# Mutations in a minibinder against ribosomal protein eL33

The target is large ribosomal subunit protein eL33 from the TACK group.

Target sequence: MSITVLKGSTGIIINYRRAKHDQKTNEILIKFPGINSEKTAAKLIGKKIIWESPKGKRIKGKIVATHGKKGTLRARMEKGIPGEAIGGQVILY

Starting minibinder sequence: SWETVNRLEMIMGDIVGSMMELADSYPDGSREAETIERIAIKIHRGMKAEIEALAARVAAEEAAQ

A model of the two together, with the target as the first chain:
Amino acid sequence: MSITVLKGSTGIIINYRRAKHDQKTNEILIKFPGINSEKTAAKLIGKKIIWESPKGKRIKGKIVATHGKKGTLRARMEKGIPGEAIGGQVILY
Amino acid sequence: SWETVNRLEMIMGDIVGSMMELADSYPDGSREAETIERIAIKIHRGMKAEIEALAARVAAEEAAQ
């Protein structure tokens, strides 16, 4: 498997990054299929992602750090994403 | 403050991301790519640990209010 996830690959938005009292809706946790270790996940740091709403609104973001040891990633989006985006997809571009 | 934590996390992403882009300019498995990735991962782990320590301190300060 290539160590680089190709453009167009999809990841899953797992949840918002932080608890409710200090939650910023532009901070999310994401996971890409096949990325299951911190070392592999770290290779995606700096890559750009996009989330598209059902109405076609696009919100861009960037992968900024690993989260934990199982391949979860922290991403920061340019704008807050709505709660219905949790469980949805982001796309590497 | 949380603003400082967030800005440092963005800076870390920029630094590590730039290094990973440099590594990508070399063939997979090349000596250059492996070296750059190794350095980038060490920087990432070090910066992440310090940013998490700061975040824990900010959270503790909020809990005390």

All structures and binding outcomes described here are computed predictions, and none has been measured experimentally.

## 1. I15T

I15T, in the binder's first helix, is predicted to be tolerated, ranking about level with the starting design. Neither isoleucine nor the smaller, more polar threonine makes a lasting contact with the target, which probably explains the indifference. The mutation is not kept.

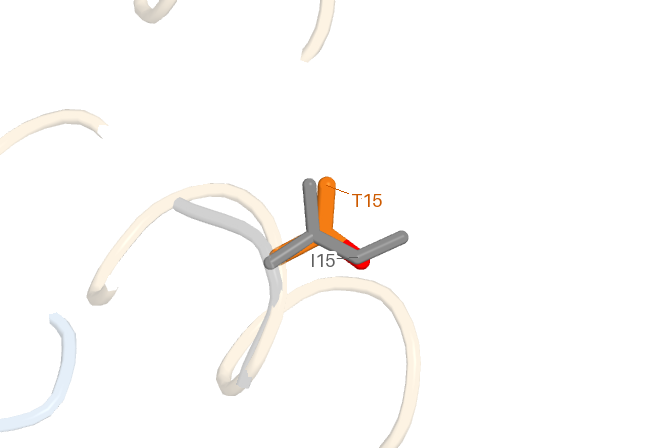
Close-up of I15T, with the old side chain in gray and the new one in orange; target residues, blue in these views, are too distant to appear here. Dashes in these pictures mark polar contacts in a single prediction; the text goes by what most predictions agree on, which may be fewer bonds.

## 2. V16I

V16I is predicted to improve binding and gives the best design so far. Both valine and isoleucine at this first-helix position rest against the target's Ile45. The extra carbon may fill this hydrophobic contact more fully. The gain comes despite the loss of a salt bridge between the binder's Asp24 and the target's Lys47.

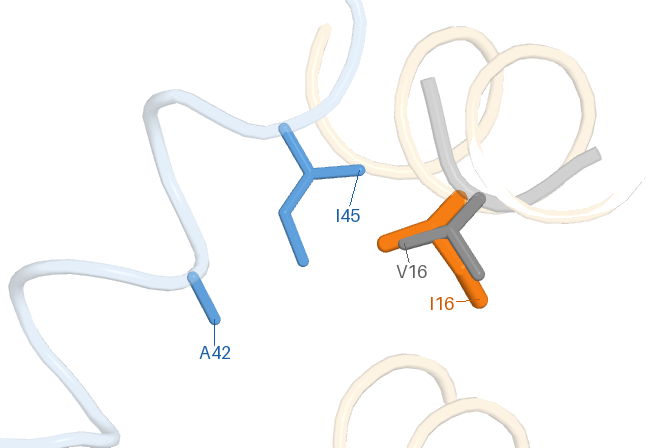
V16I beside the target's Ala42 and Ile45.

## 3. E52L

With E52L, predicted affinity is far lower, and Glu52 stays. This glutamate, in the binder's second helix, forms a salt bridge with the target's Arg74, whereas the leucine variant cannot be placed on the target with confidence. Leucine offers no charge to the arginine, suggesting that this pairing helps anchor the binder.

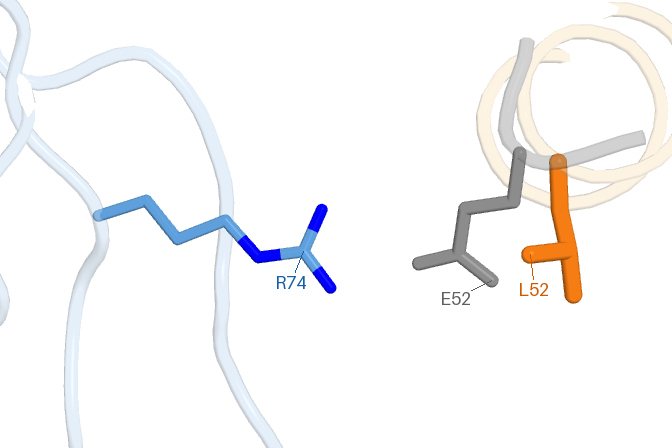
E52L with the target's Arg74.

## 4. I41P

I41P ranks far worse than the best design so far and is discarded. Ile41, in the binder's second helix, lies against the target's Lys39, while proline keeps no consistent contact. The binder's Arg45, one turn along, also loses its salt bridge to the target's Glu38. Proline lacks a backbone amide hydrogen and may distort this stretch of helix.

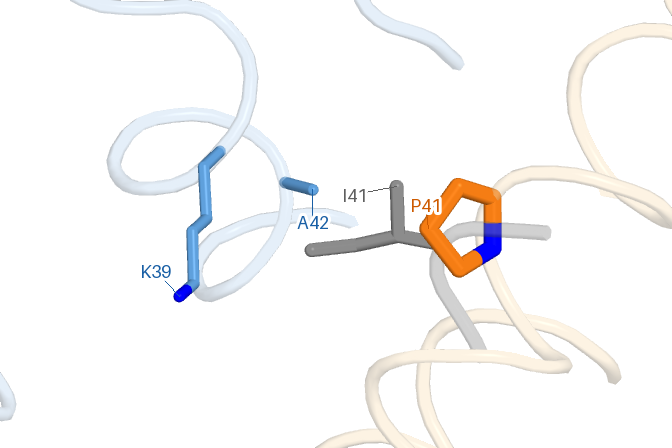
I41P near the target's Lys39 and Ala42.

## 5. R45E

R45E is predicted to impair binding severely and is rejected. The binder's Arg45 pairs with Glu38 in a target helix, but glutamate carries the same charge as that partner and finds no stable contact. The disruption spreads: the binder's Ile41 leaves the target's Lys39, and its Glu9 and Glu52 lose salt bridges to the target's Arg76 and Arg74, respectively. Reversing the charge appears to unsettle both binder helices.

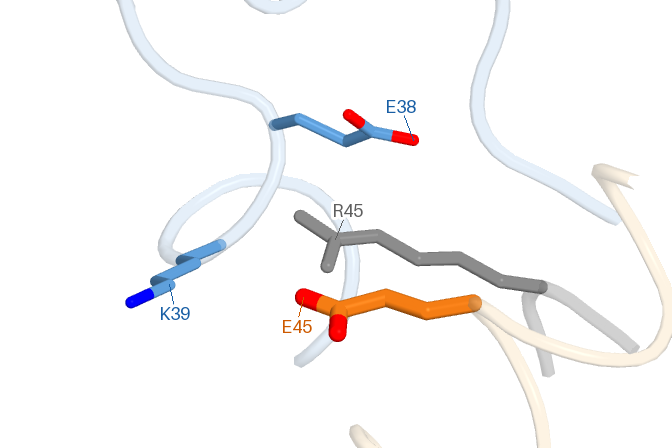
R45E with the target's Glu38 and Lys39.

## 6. G13W

G13W is predicted to be highly damaging, so the glycine remains. Gly13, in the binder's first helix, only grazes the target's Ile45, Gly46, Ile63 and Val64. With tryptophan there is no reliable model of the complex. The helix probably passes too close to the target here to accommodate a bulky ring system.

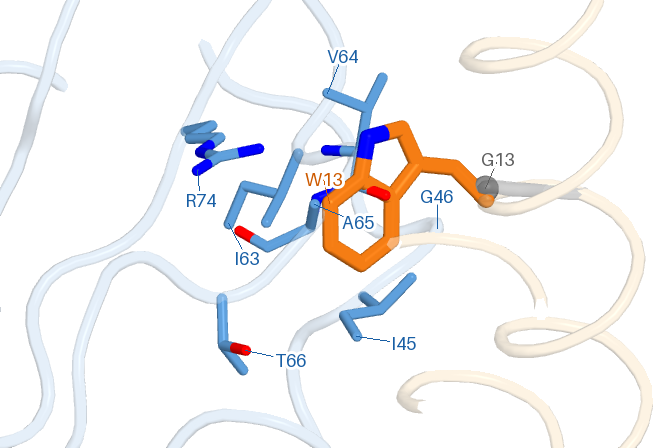
G13W, overlaid on the earlier design's pose, among target residues including Ile45, Gly46, Ile63 and Val64.

## 7. I41E

Predicted affinity is much lower with I41E, which is not kept. Glutamate might seem a natural partner for the target's Lys39, yet it makes no lasting contact where isoleucine packed against that residue. The salt bridge from the binder's Arg45 to the target's Glu38 disappears again. Together with the proline result, this suggests that the site needs nonpolar packing, plausibly against the lysine's hydrocarbon stem.

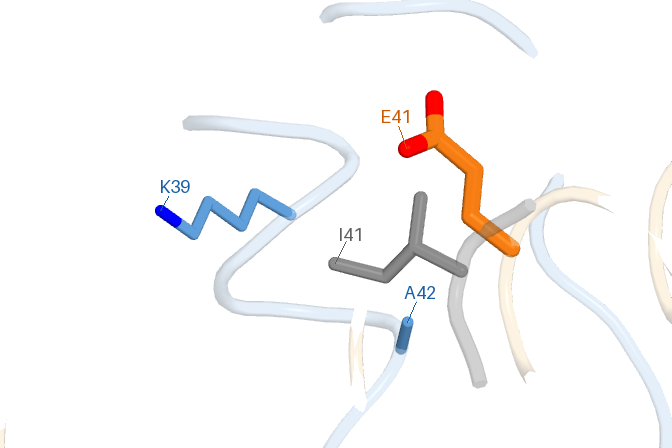
I41E beside the target's Lys39 and Ala42.

## 8. R45I

R45I ranks worse, and the binder keeps Arg45. Isoleucine only brushes the target's Glu38, with which arginine forms a salt bridge. The penalty is smaller than for glutamate in step 5, consistent with a neutral residue removing an attraction without adding a repulsion.

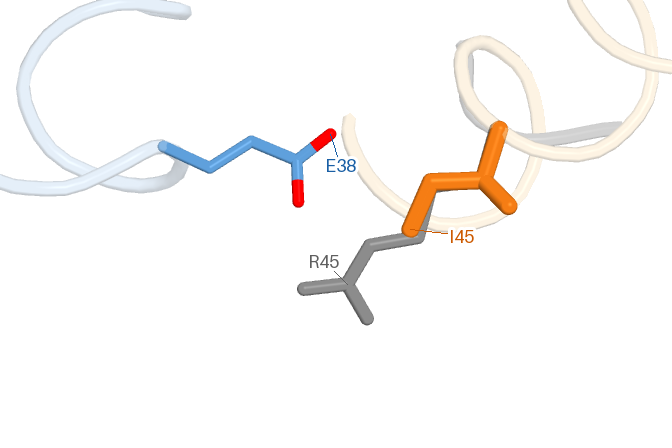
R45I with the target's Glu38.

## 9. E52P

E52P is predicted to impair binding greatly and is dropped. It removes the carboxylate that pairs with the target's Arg74, and the binder has no dependable placement. Proline may also bend the second helix, but leucine fares similarly, so the missing charge is the simplest shared explanation.

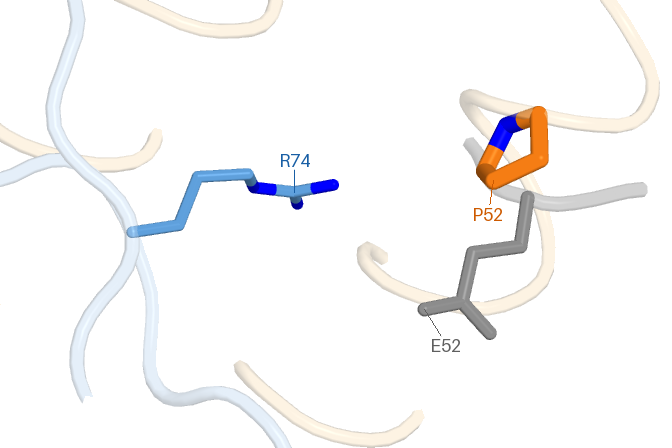
E52P near the target's Arg74.

## 10. D28K and E52D

Together, D28K and E52D are predicted to be advantageous, and both enter the best design so far. In the loop between the binder's helices, Asp28 has no regular partner, whereas Lys28 hydrogen-bonds to the target's Thr4. Asp52 preserves the salt bridge to the target's Arg74 and, though shorter than glutamate, also engages Arg17.

Elsewhere, the binder's Trp2 gains packing against the target's Arg18 and Asp22, and its Glu9 picks up a salt bridge to Arg74. Neither mutation is tested alone, so the gain cannot be assigned to either one.

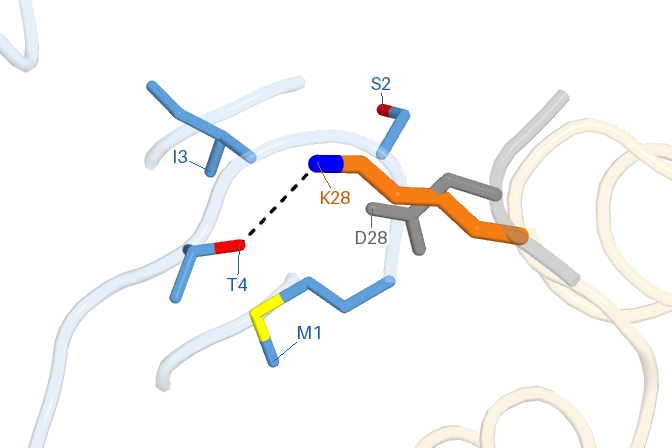
D28K beside target residues Met1 through Thr4.

## 11. E9L

E9L lowers predicted affinity and is not carried forward. Glu9, in the binder's first helix, forms salt bridges with the target's Arg17, Arg74 and Arg76 and rests on Val64. The leucine variant sits on the target differently, with Leu9 only skimming the target's Lys7. A negative charge facing the arginine cluster seems to help set the binder's orientation.

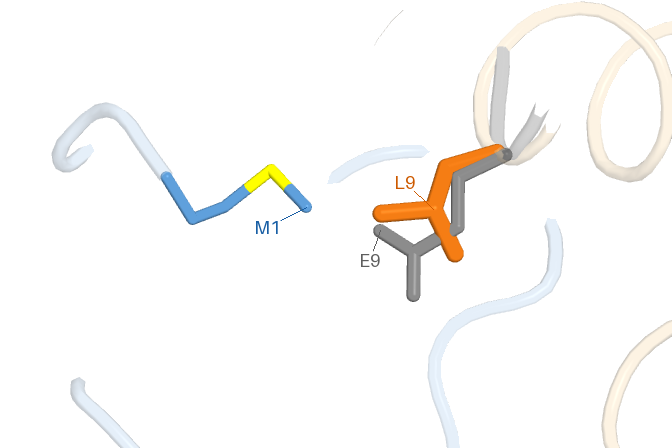
E9L near the target's Met1, with the old binder overlaid on the new pose.

## 12. N6E

N6E ranks better and is adopted into the best design so far. Asn6, in the binder's first helix, packs against the target's Arg76 and hydrogen-bonds to it. Glutamate keeps the packing and turns the polar contact into a salt bridge, a likely source of the gain on this positively charged surface.

The binder's Glu9 also shifts, packing against Arg76, giving up Arg74 and approaching the target's similarly charged Glu27. The binder's Arg45 loses some packing against the target's Glu38 but retains the salt bridge.

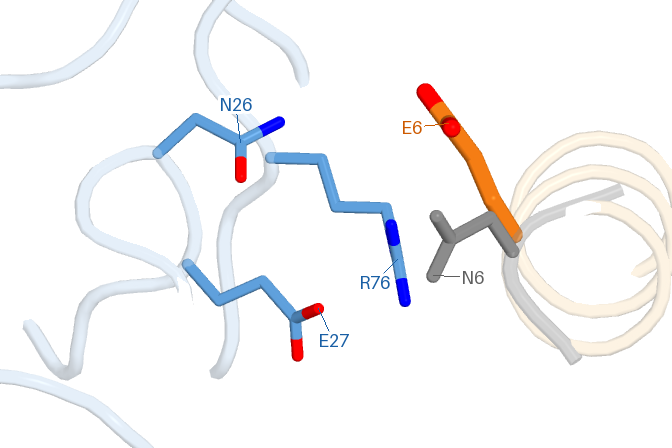
N6E with the target's Asn26, Glu27 and Arg76.

## 13. W2L

W2L is predicted to be damaging and is set aside. Trp2, at the start of the binder's first helix, now lies against the target's Arg18 and Lys24, while leucine holds no persistent contact. A broad aromatic ring suits these long cationic side chains, and the smaller leucine may not reach them well.

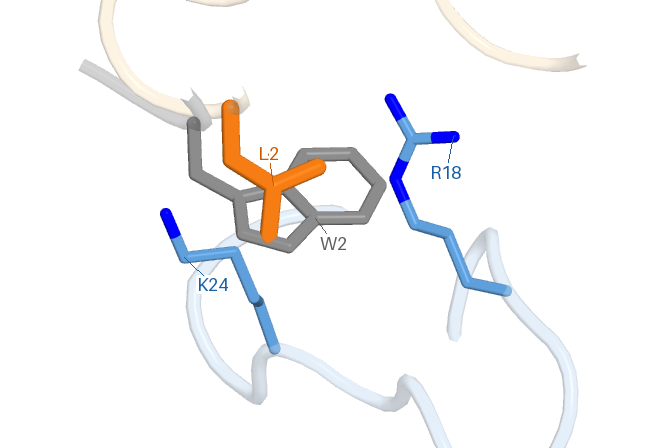
W2L with the target's Arg18 and Lys24.

## 14. E6N and I16F

The combination of E6N and I16F ranks far worse, and neither is kept. In the best design so far, Glu6 pairs with the target's Arg76 and Ile16 packs against the target's Ile45; the variant yields no trustworthy pose. E6N merely restores the design from step 10, which has a defined pose, so phenylalanine is the likelier cause of the collapse. Its ring may be too large for a site that accepts valine and isoleucine.

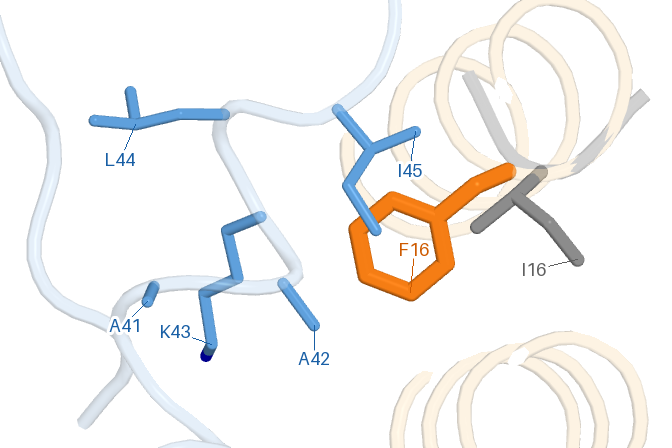
I16F, overlaid on the earlier design's pose, beside target residues Ala41 through Ile45.

## 15. R45E

Applied to the current best design, R45E is again predicted to impair binding, though less severely than in step 5. Glu45 sits near the target's Glu38, replacing a salt bridge with a probable repulsion. The binder's Ile41 loses contact with the target's Ala42, and its Glu9 stops packing against Arg76 while gaining a salt bridge to Arg18. The mutations adopted since step 5 may cushion the loss, but Arg45 stays.

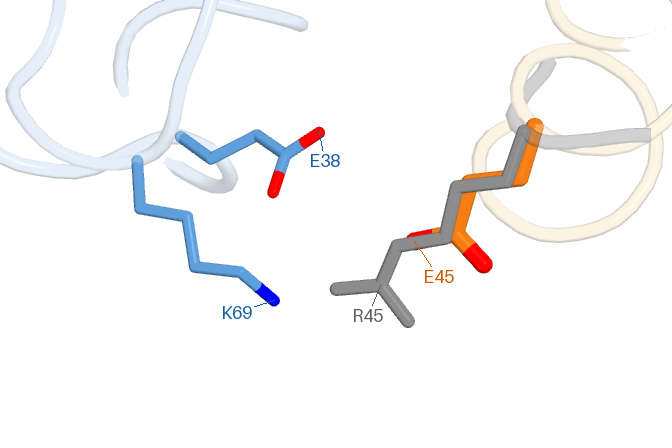
R45E with the target's Glu38 and Lys69.

## 16. E9Y and K28R

Predicted affinity is far lower with E9Y and K28R together, and both are discarded. Beforehand, the binder's Glu9 pairs with the target's Arg17 and Arg76, and its Lys28 hydrogen-bonds to the target's Thr4. Afterward, the binder's position is uncertain. Losing the charge at position 9 would fit the E9L result, and tyrosine adds bulk, but this step cannot separate those effects from that of K28R.

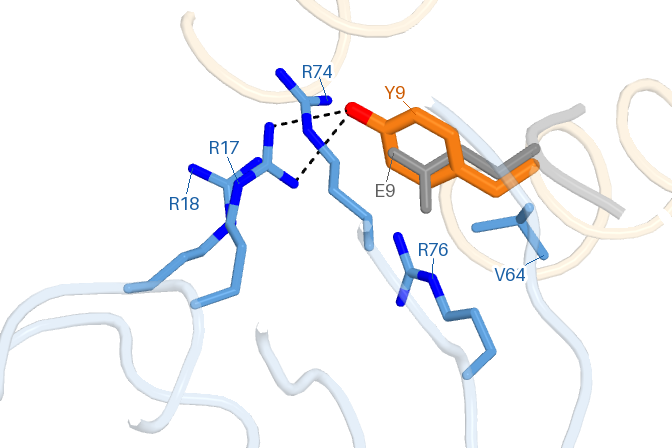
E9Y among the target's Arg17, Arg18, Val64, Arg74 and Arg76.

## 17. W2L and A59V

W2L with A59V is predicted to be tolerated, ranking about the same as the best design so far, which is retained. Leu2 just reaches the target's Lys24, where tryptophan packs against both Arg18 and Lys24. Late in the binder's second helix, Val59 grazes the target's Asp22 much as alanine does. The binder's Glu9 moves away from the target's Glu27 and onto Val64, while its Ile41 loses Ala42.

Since W2L alone ranks worse, A59V appears to compensate, although the contacts do not make clear how.

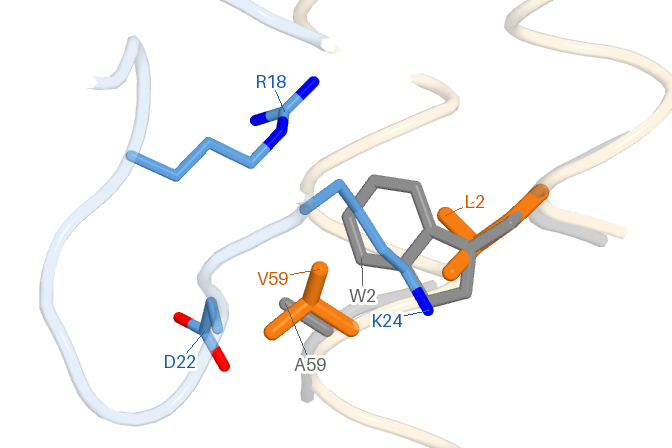
W2L and A59V with the target's Arg18, Asp22 and Lys24.

## 18. M10Q

M10Q ranks worse and is not kept. Met10, in the binder's first helix, packs against the target's Lys62 and Arg76, whereas glutamine makes only glancing contact with these and Val64. Methionine's flexible, nonpolar side chain probably suits their hydrocarbon stems better than an amide does.

The binder's Glu9 exchanges packing on Arg76 for packing on Val64 and a salt bridge to Arg74. Its Trp2 also loses the target's Lys24, and its Glu6 approaches the target's negatively charged Glu27.

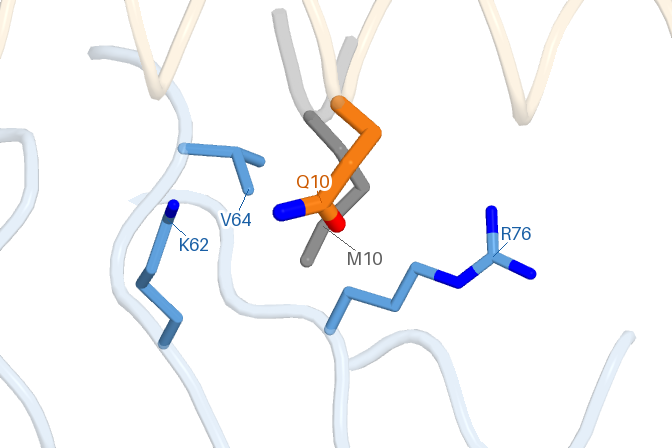
M10Q with the target's Lys62, Val64 and Arg76.

## The final design and what the predictions favor

The best design overall comes from step 12 and carries N6E, V16I, D28K and E52D. It ranks far better than the starting design, and its interface is predicted with confidence.

Final minibinder sequence: SWETVERLEMIMGDIIGSMMELADSYPKGSREAETIERIAIKIHRGMKAEIDALAARVAAEEAAQ

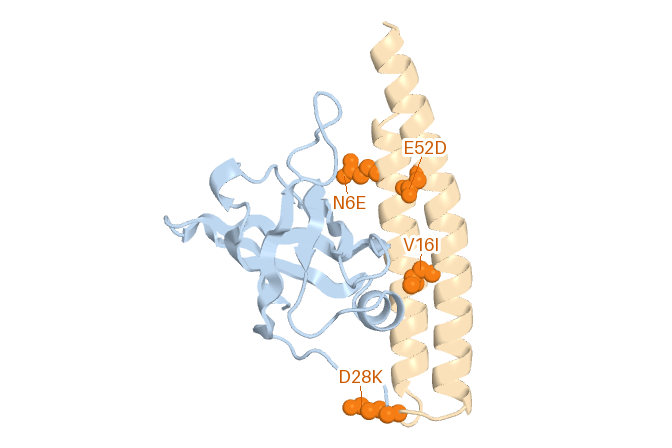
The final complex, with the target in pale blue, the binder in pale orange and side chains that differ from the start as orange spheres.

The predictions favor acidic side chains at binder positions 6, 9 and 52, facing the target's Arg17, Arg74 and Arg76, and a positive charge at position 45, opposite the target's Glu38. They also favor nonpolar packing: Met10 on the target's Lys62 and Arg76, Ile16 on Ile45, and Ile41 on Lys39 and Ala42. Tryptophan is preferred at position 2, against the target's Arg18 and Lys24, although leucine is tolerated alongside A59V. Lys28 reaches the target's Thr4, but its individual value is unresolved.

Other modelled contacts persist without being tested. The binder's Asp14 pairs with the target's Lys62, Met20 rests on Ala42 and Lys43, His44 packs on Ile45 and Ala65 and hydrogen-bonds to Thr66, and Lys48 engages Glu38, Thr66 and Arg74.

The predictions disfavor removing the charge at binder positions 9, 45 or 52, reversing it at 45, placing polar substitutes at 10 or 41, and putting proline in the second helix's contact face. They also argue against large aromatic rings at positions 13 and 16, where the close approach to the target seems best suited to glycine and a modest branched side chain, respectively.